The surface covered by the binder was a largely helical stretch of an XRE-family helix-turn-helix transcriptional regulator from Heliobacteriaceae, where aromatic and aliphatic side chains lay between charged patches. The binder was a 71-residue miniprotein that met it with two helices.

Target sequence: MLSKQLKKLRIESGKTQEELVKELNMSRDTYAGYETGRRSPDYATLKQFADYYSVTTDFLLGRIAPDTVIKQAIGDDKELLSFFEELRTRDDLQLLFKQVRPMSPGDIKKIVRVIKAIEDEETQES

Starting binder: SLERAKKKLLKEYRRFRKIDKRLDKKSKEFNKSPEARKEVISILAEFLISGYDLAQANDEFIEAVIEEASQ

The two are predicted to dock like this:
């Protein structure tokens, strides 16, 4: 996945492995390992690739699909089209997803407990 | 699978949409009484849980789309 993305981006940029590693100050053997999947870059190296290609680390890891692929999967399903249009245009929904995405089920339970504490305070009107 | 992830996403979106509409309607009453405030706070808990589940279903759908395209 990452290995295929790195190779694709390099070829699209018109560079050989030799040319790329000179610009990134990296050994060719190390880089070749990334393209074959024999090696995995650390976070600093992954960020270096993301900065070089002007993409996110999520895109490199294949966590973000191109719009055309998503649109093909949606087809003409009106509900899915409505959902993705809301996600694209509603800042409040985007913020919600950003905030909850890293949470665990335990984190959600803790937040619900806090909300319930606020609700109990309203009942106890002092 | 892509189809399973798609069905789950639709289910979670339908649930979220209902709660989102209820919250929007009831939030206008937030300051009218202690009972109204308590009801809005309860809906906020439902909204957060549903939003979490929807975000998870969305991520699963995107992962399934990417996986399908990779084969």
């Amino acid at each position: 996945m990452l290995s295929k993305q790195l190779k694709k981006l390099r070829i699209e940029s018109g560079k050989t492995q030799e040319e790329l590693v000179k610009e990134l100050n990296m050994s060719r053997d190390t880089y070749a390992g990334y393209e074959t999947g024999r090696r995995s870059p650390d976070y600093a190296t992954l960020k270096q690739f993301a900065d070089y290609y002007s993409v996110t680390t999520d895109f490199l890891l294949g966590r973000i699909a191109p719009d055309t692929v998503i649109k093909q999967a949606i087809g003409d399903d009106k509900e899915l089209l409505s959902f993705f249009e809301e996600l694209r245009t509603r800042d409040d929904l985007q913020l919600l997803f950003k905030q909850v995405r890293p949470m665990s089920p335990g984190d959600i339970k803790k937040i619900v407990r806090v909300i319930k504490a606020i609700e109990d305070e309203e009942t106890q009107e002092s | 699978s892509l189809e399973r992830a798609k069905k789950k996403l639709l289910k979670e979106y339908r649930r979220f949409r209902k709660i989102d509409k209820r919250l929007d309607k009831k939030s206008k009453e937030f300051n009218k009484s202690p009972e109204a405030r308590k009801e809005v706070i309860s809906i906020l808990a439902e909204f957060l849980i549903s939003g979490y589940d929807l975000a998870q279903a969305n991520d699963e759908f995107i992962e399934a789309v990417i996986e399908e395209a990779s084969q």

All structures and outcomes described here were computed, not measured. Each design was made from the best one so far, called the parent.

The first design combined F16Y, L54I and N58F. In the starting binder, Phe16 lay against the target's Leu93 and Leu96, Leu54 against its Phe83 and Phe97, and Asn58 against its Phe83. The variant's predicted affinity sank below the parent's. No reliable bound arrangement emerged, so the responsible change could not be identified.

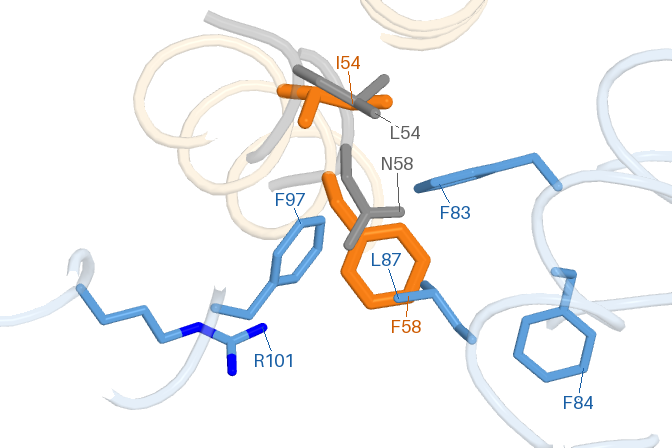
N58F and L54I near target Phe83 and Phe97, with old side chains in gray, new ones in orange and target residues in blue. The close-ups each come from a single predicted structure, whose polar contacts are dashed; a bond that most other predictions lack is treated as absent in the text.

L10M, R37G and S70D were tried together. Leu10 touched target Glu79 and Leu80, Arg37 formed a salt bridge with target Glu122, and Ser70 had no lasting partner. The modelled interface was less stable. Methionine kept leucine's contacts and Asp70 stayed free, but glycine gave up the salt bridge. That loss, or glycine's tendency to destabilize helices, may have been the cause.

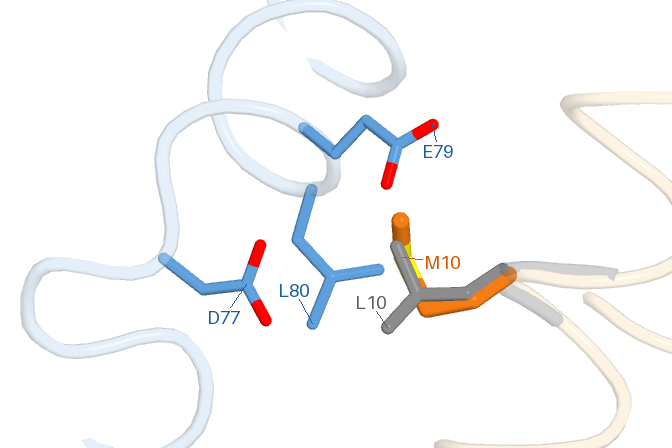
L10M beside target Asp77, Glu79 and Leu80.

L10Q, R14N and R17K altered three neighbors of target Glu79: the leucine that packed against it and two arginines that paired with its charge. With these present, the binder's hold was expected to loosen. Gln10 hydrogen-bonded to target Asp77 and Lys17 kept a salt bridge, but Asn14 only grazed Glu79. Binder Leu9 and Phe61 also left target Phe84, so both charge pairing and packing may have suffered.

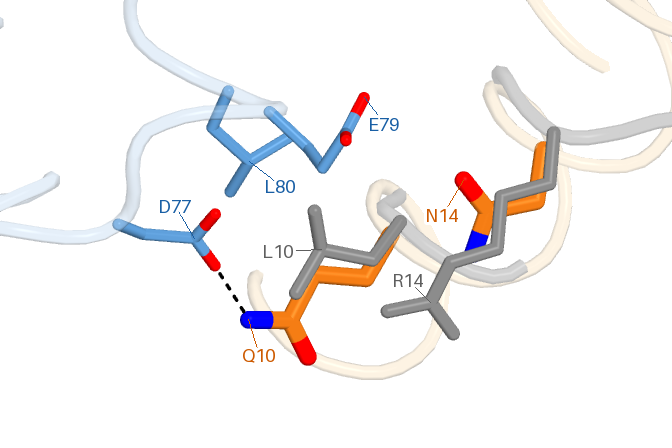
L10Q and R14N beside target Asp77, Glu79 and Leu80.

The next design carried L9F, L48M and N58K. Leu9 nestled among the target's Leu80, Phe83 and Phe84, while Leu48 met its Ile111 and Asn58 its Phe83. Binding was flagged as probably far looser than the parent's, and the binder could not be placed with confidence. Crowding around Phe83 was one possibility, but no change was tested alone.

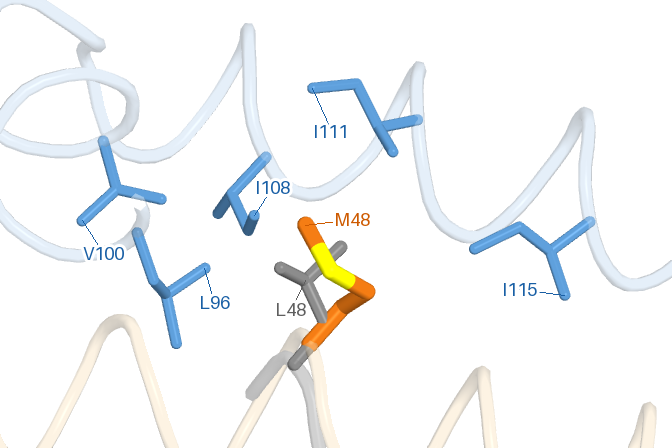
L48M among target Ile108, Ile111 and Ile115.

V65A shortened a second-helix residue that rested on target Val69 and Ile70. This change strengthened predicted binding and was carried forward. The alanine only brushed target Val69 and Ala73, but binder Phe61 gained packing against target Ile74 and Leu80, while binder Ile62 left target Phe84. The smaller side chain may have let the helix settle with its aromatic ring better seated.

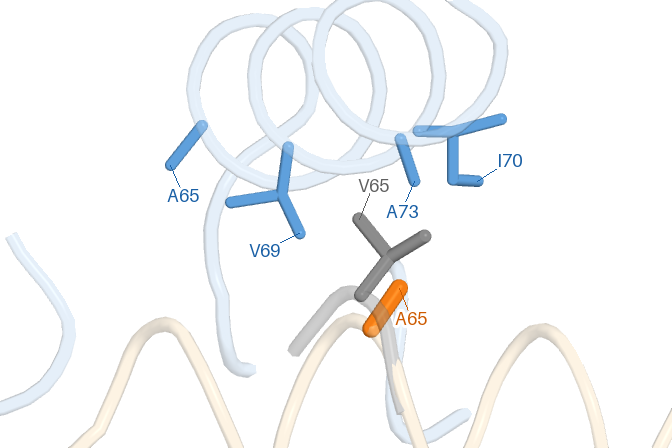
V65A beside target Val69, Ile70 and Ala73.

D20E lengthened a first-helix acid that formed a salt bridge with Arg90, in a target loop. Computed affinity stood about level with that of the parent, which was retained. Glutamate preserved the bridge but also approached the like charge of target Asp92, so its extra reach apparently offered no net benefit.

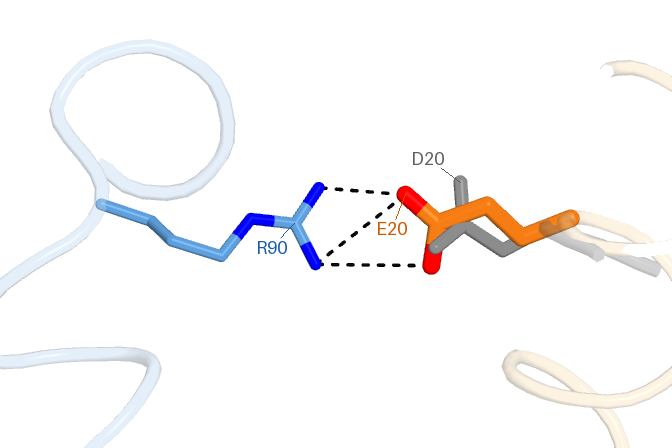
D20E beside target Arg90.

R14G, I49K and F61A affected both helices. Arg14 paired with target Glu79, Ile49 lay on target Val112, and Phe61 sat among target Ala73, Ile74, Leu80 and Phe84. The variant's predicted affinity fell far below the parent's, and no dependable complex was obtained. Removing a salt bridge, placing a charge against valine and taking away the ring could each have contributed.

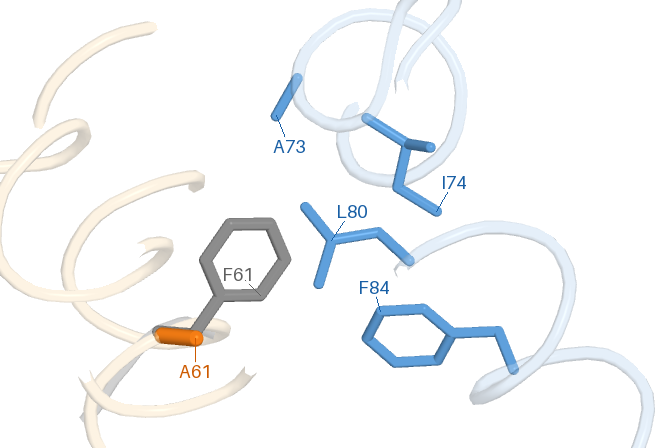
F61A among target Ala73, Ile74, Leu80 and Phe84.

Y13K replaced a first-helix tyrosine that packed against the target's Glu79 and Phe83 and hydrogen-bonded to its Ser82 and Glu86. The interface was predicted to be far less stable, with no trustworthy bound position. Although lysine complemented the nearby acids in charge, it presumably could not replace a flat ring tipped with a well-placed hydroxyl.

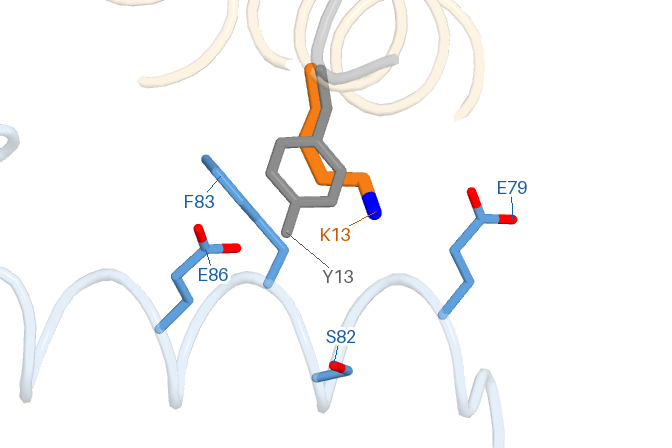
Y13K among target Glu79, Ser82, Phe83 and Glu86.

F16Q put an amide in place of the ring lying on target Leu93 and Leu96. With glutamine there, the modelled hold loosened. The new side chain merely skimmed Leu96, suggesting that these leucines were better served by a broad nonpolar partner.

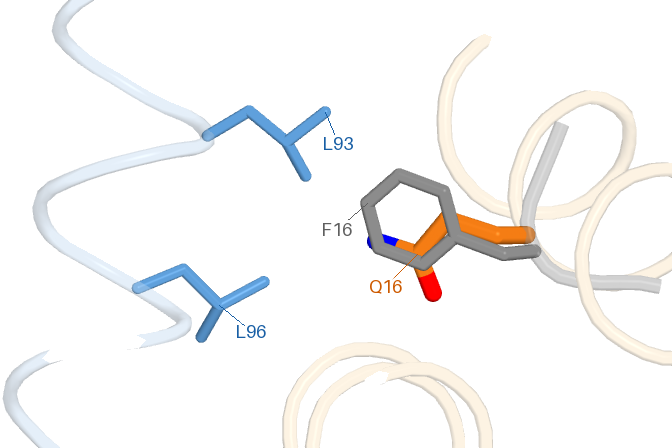
F16Q beside target Leu93 and Leu96.

D20L exchanged the acid paired with target Arg90 for a hydrocarbon of similar shape. The design was predicted to bind more loosely than the parent. Leucine found no lasting contact. Since glutamate had been tolerated, the negative charge seemed to matter more than side-chain length.

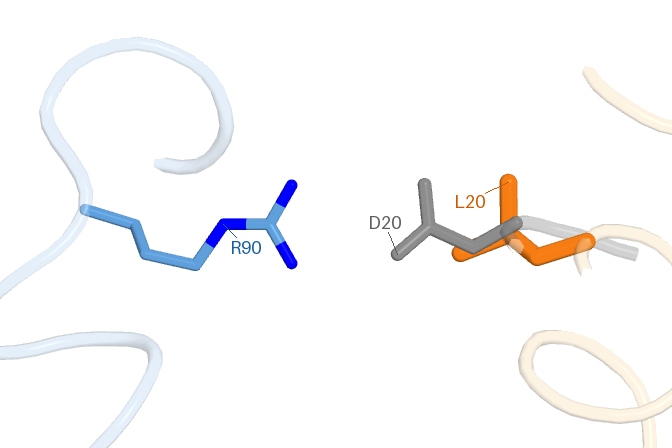
D20L beside target Arg90.

K6E reversed the charge of a first-helix lysine that hydrogen-bonded to the backbone of target Ala73 and leaned on target Leu80. The change greatly weakened predicted binding, leaving no credible docked structure. Glutamate could not donate that hydrogen bond and may have been repelled by target Asp77.

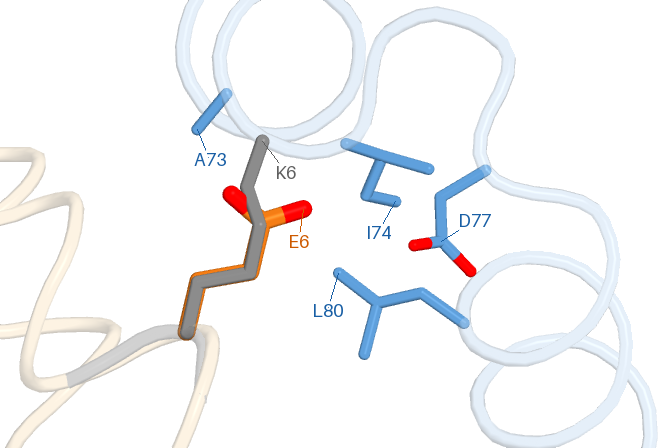
K6E, laid onto the parent's pose, near target Ala73, Ile74, Asp77 and Leu80.

A55V enlarged a second-helix residue that touched only target Phe97. Computed affinity stood above the parent's, and this design became the new parent. Valine kept Phe97 and reached target Val100 and Arg101, while binder Leu48 gained target Ile108. Filling spare room probably outweighed the loss of binder Tyr52's packing and backbone hydrogen bond with target Met103.

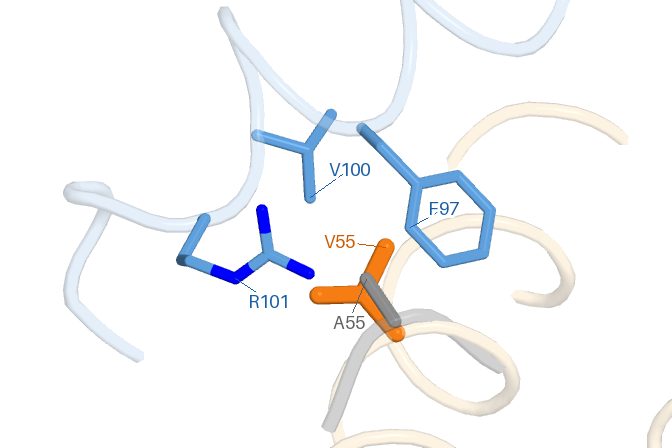
A55V beside target Phe97, Val100 and Arg101.

L10A trimmed the leucine now lying across target Asp77, Glu79 and Leu80. The variant's predicted affinity stayed about level, and the parent was kept. Alanine made only glancing contact with Glu79 and Leu80. Either the leucine contributed little, or gains elsewhere, including binder Lys6's renewed hydrogen bond to target Ala73, compensated.

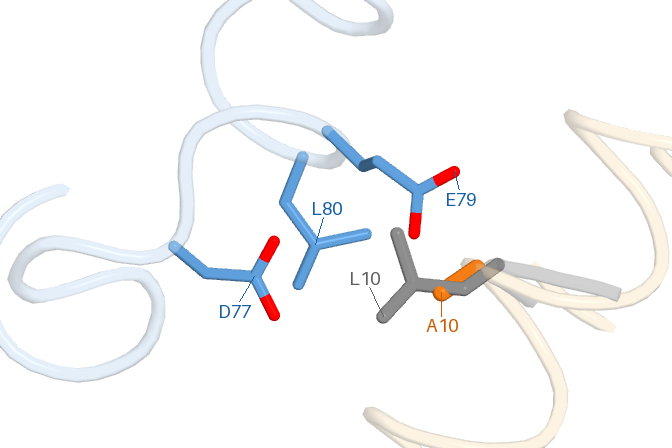
L10A beside target Asp77, Glu79 and Leu80.

P34K replaced a proline early in the second helix that touched the target's terminal Ser126. The modelled interface was about as stable as before, and the parent stood. Lysine kept that contact and hydrogen-bonded to the backbone of target Glu125, a bond perhaps worth little at a presumably mobile chain end.

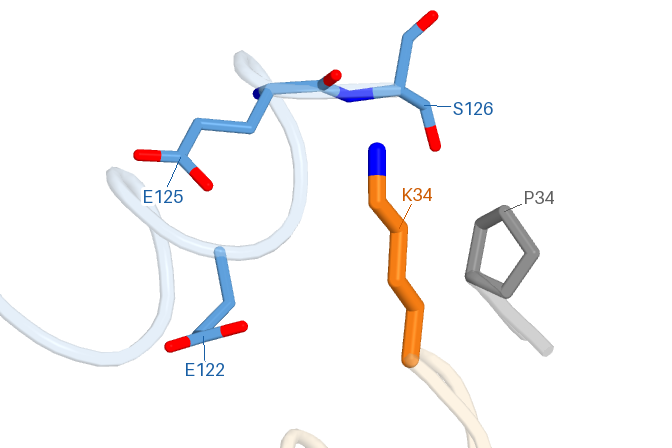
P34K near target Glu122, Glu125 and Ser126.

K6R, R14W and F61I came together. Lys6 lay against target Asp77 and Leu80, Arg14 paired with target Glu79, and Phe61 occupied its nonpolar pocket. With these changes, the hold was expected to loosen greatly. Arg6 scarcely reached target Ala73, Trp14 only brushed Glu79, and Ile61 had no steady partner. The lost salt bridge and vacated pocket were plausible causes, though their shares could not be separated.

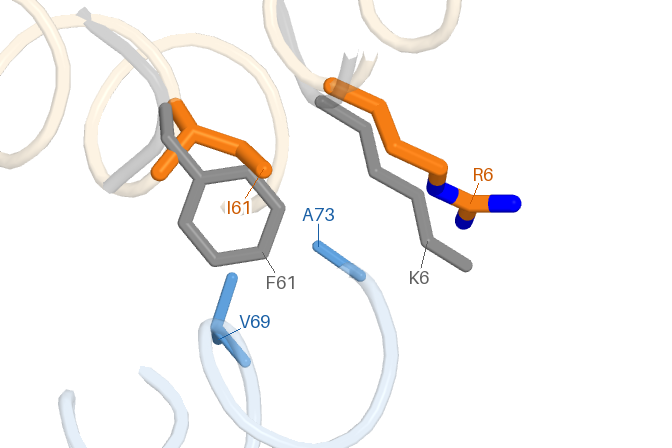
K6R and F61I near target Val69 and Ala73, with the old binder laid onto the new pose.

Another design joined K6R, P34K and G51V. Lys6 again started against target Asp77 and Leu80 and Pro34 against target Ser126, while Gly51 hardly reached target Leu96. Binding was predicted to be tighter, and all three changes were carried forward. Arg6 hydrogen-bonded to the target backbone at Ala73 and Ile74, Lys34 did so at Glu122 and Thr123, and Val51 packed against target Leu96 and Val100. Valine plausibly filled a gap, and P34K alone had been neutral, but the gain could be assigned only to the combination.

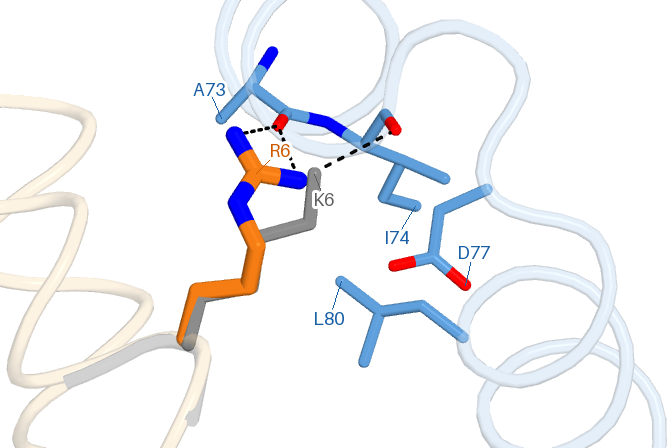
K6R near target Ala73, Ile74, Asp77 and Leu80.

N58H introduced a ring where asparagine met target Phe83 and Phe97. It left predicted binding essentially as it was and was not adopted. Histidine kept both partners and added target Phe84, but the cost of burying its polar ring may have offset the extra packing.

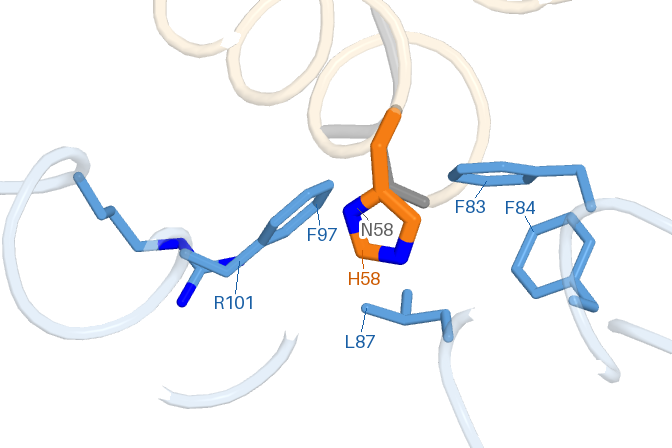
N58H among target Phe83, Phe84 and Phe97.

F16V, F47L and I66A shrank side chains that rested on target Leu93, Leu96 and Arg63, respectively. Computed affinity stood far below the parent's. Val16 and Leu47 made no sustained contact, Ala66 met the target's Ala65, and binder Tyr13 lost its hydrogen bonds. The shorter side chains probably failed to span the interface, disturbing the fit nearby as well.

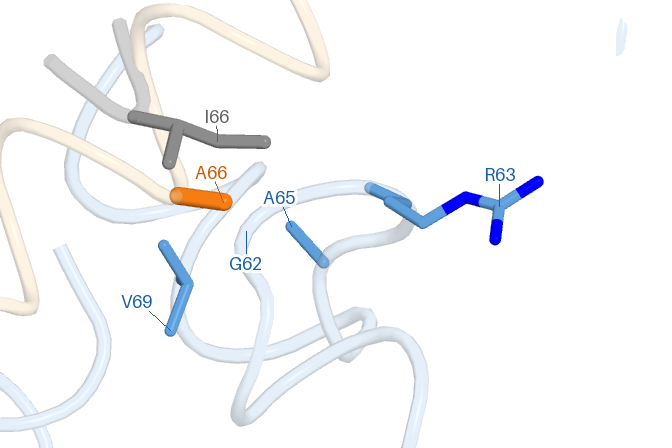
I66A near target Arg63, Ala65 and Val69.

E63Q neutralized a second-helix glutamate that had no regular contact with the target. The variant's predicted affinity stayed about level, and the parent was kept. Glutamine likewise found no partner, which probably explained the indifference.

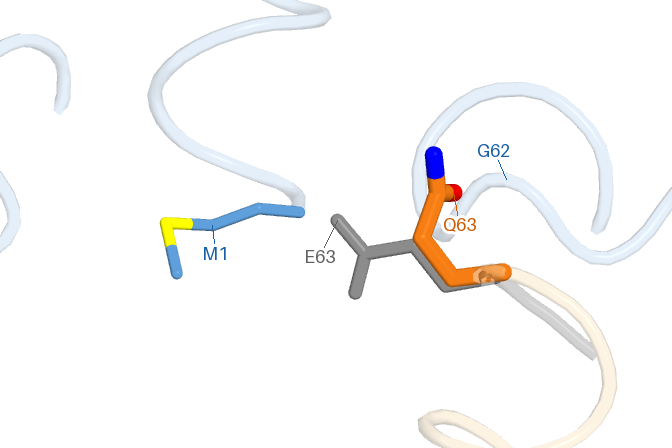
E63Q with target Met1 and Gly62.

The best design overall carried K6R, P34K, G51V, A55V and V65A. Its interface was modelled with confidence, and its predicted binding was far better than that of the starting binder.

Final binder: SLERARKKLLKEYRRFRKIDKRLDKKSKEFNKSKEARKEVISILAEFLISVYDLVQANDEFIEAAIEEASQ

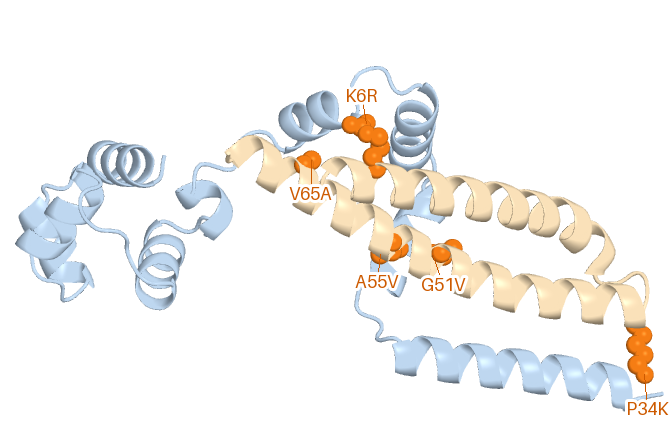
The final complex, with the target in pale blue, the binder in pale orange and side chains that differ from the start as orange spheres.

On the binder's first helix, the predictions favored a positive hydrogen-bond donor at position 6, tyrosine at 13, a nonpolar ring at 16 and an acid at 20 facing target Arg90. Single changes supported each of these. Combined changes suggested, less firmly, keeping Arg14 and Arg37 opposite target Glu79 and Glu122, and phenylalanines at binder positions 47 and 61.

Along the second helix, the preference was for nonpolar side chains sized to the space: valine at 55, perhaps also at 51, and alanine at 65. Binder positions 10, 34, 58 and 63 each tolerated a substitution. The changes to avoid were an acid at 6, removal of the charge at 20, and replacement of the interface's aromatic rings with smaller or flexible polar side chains.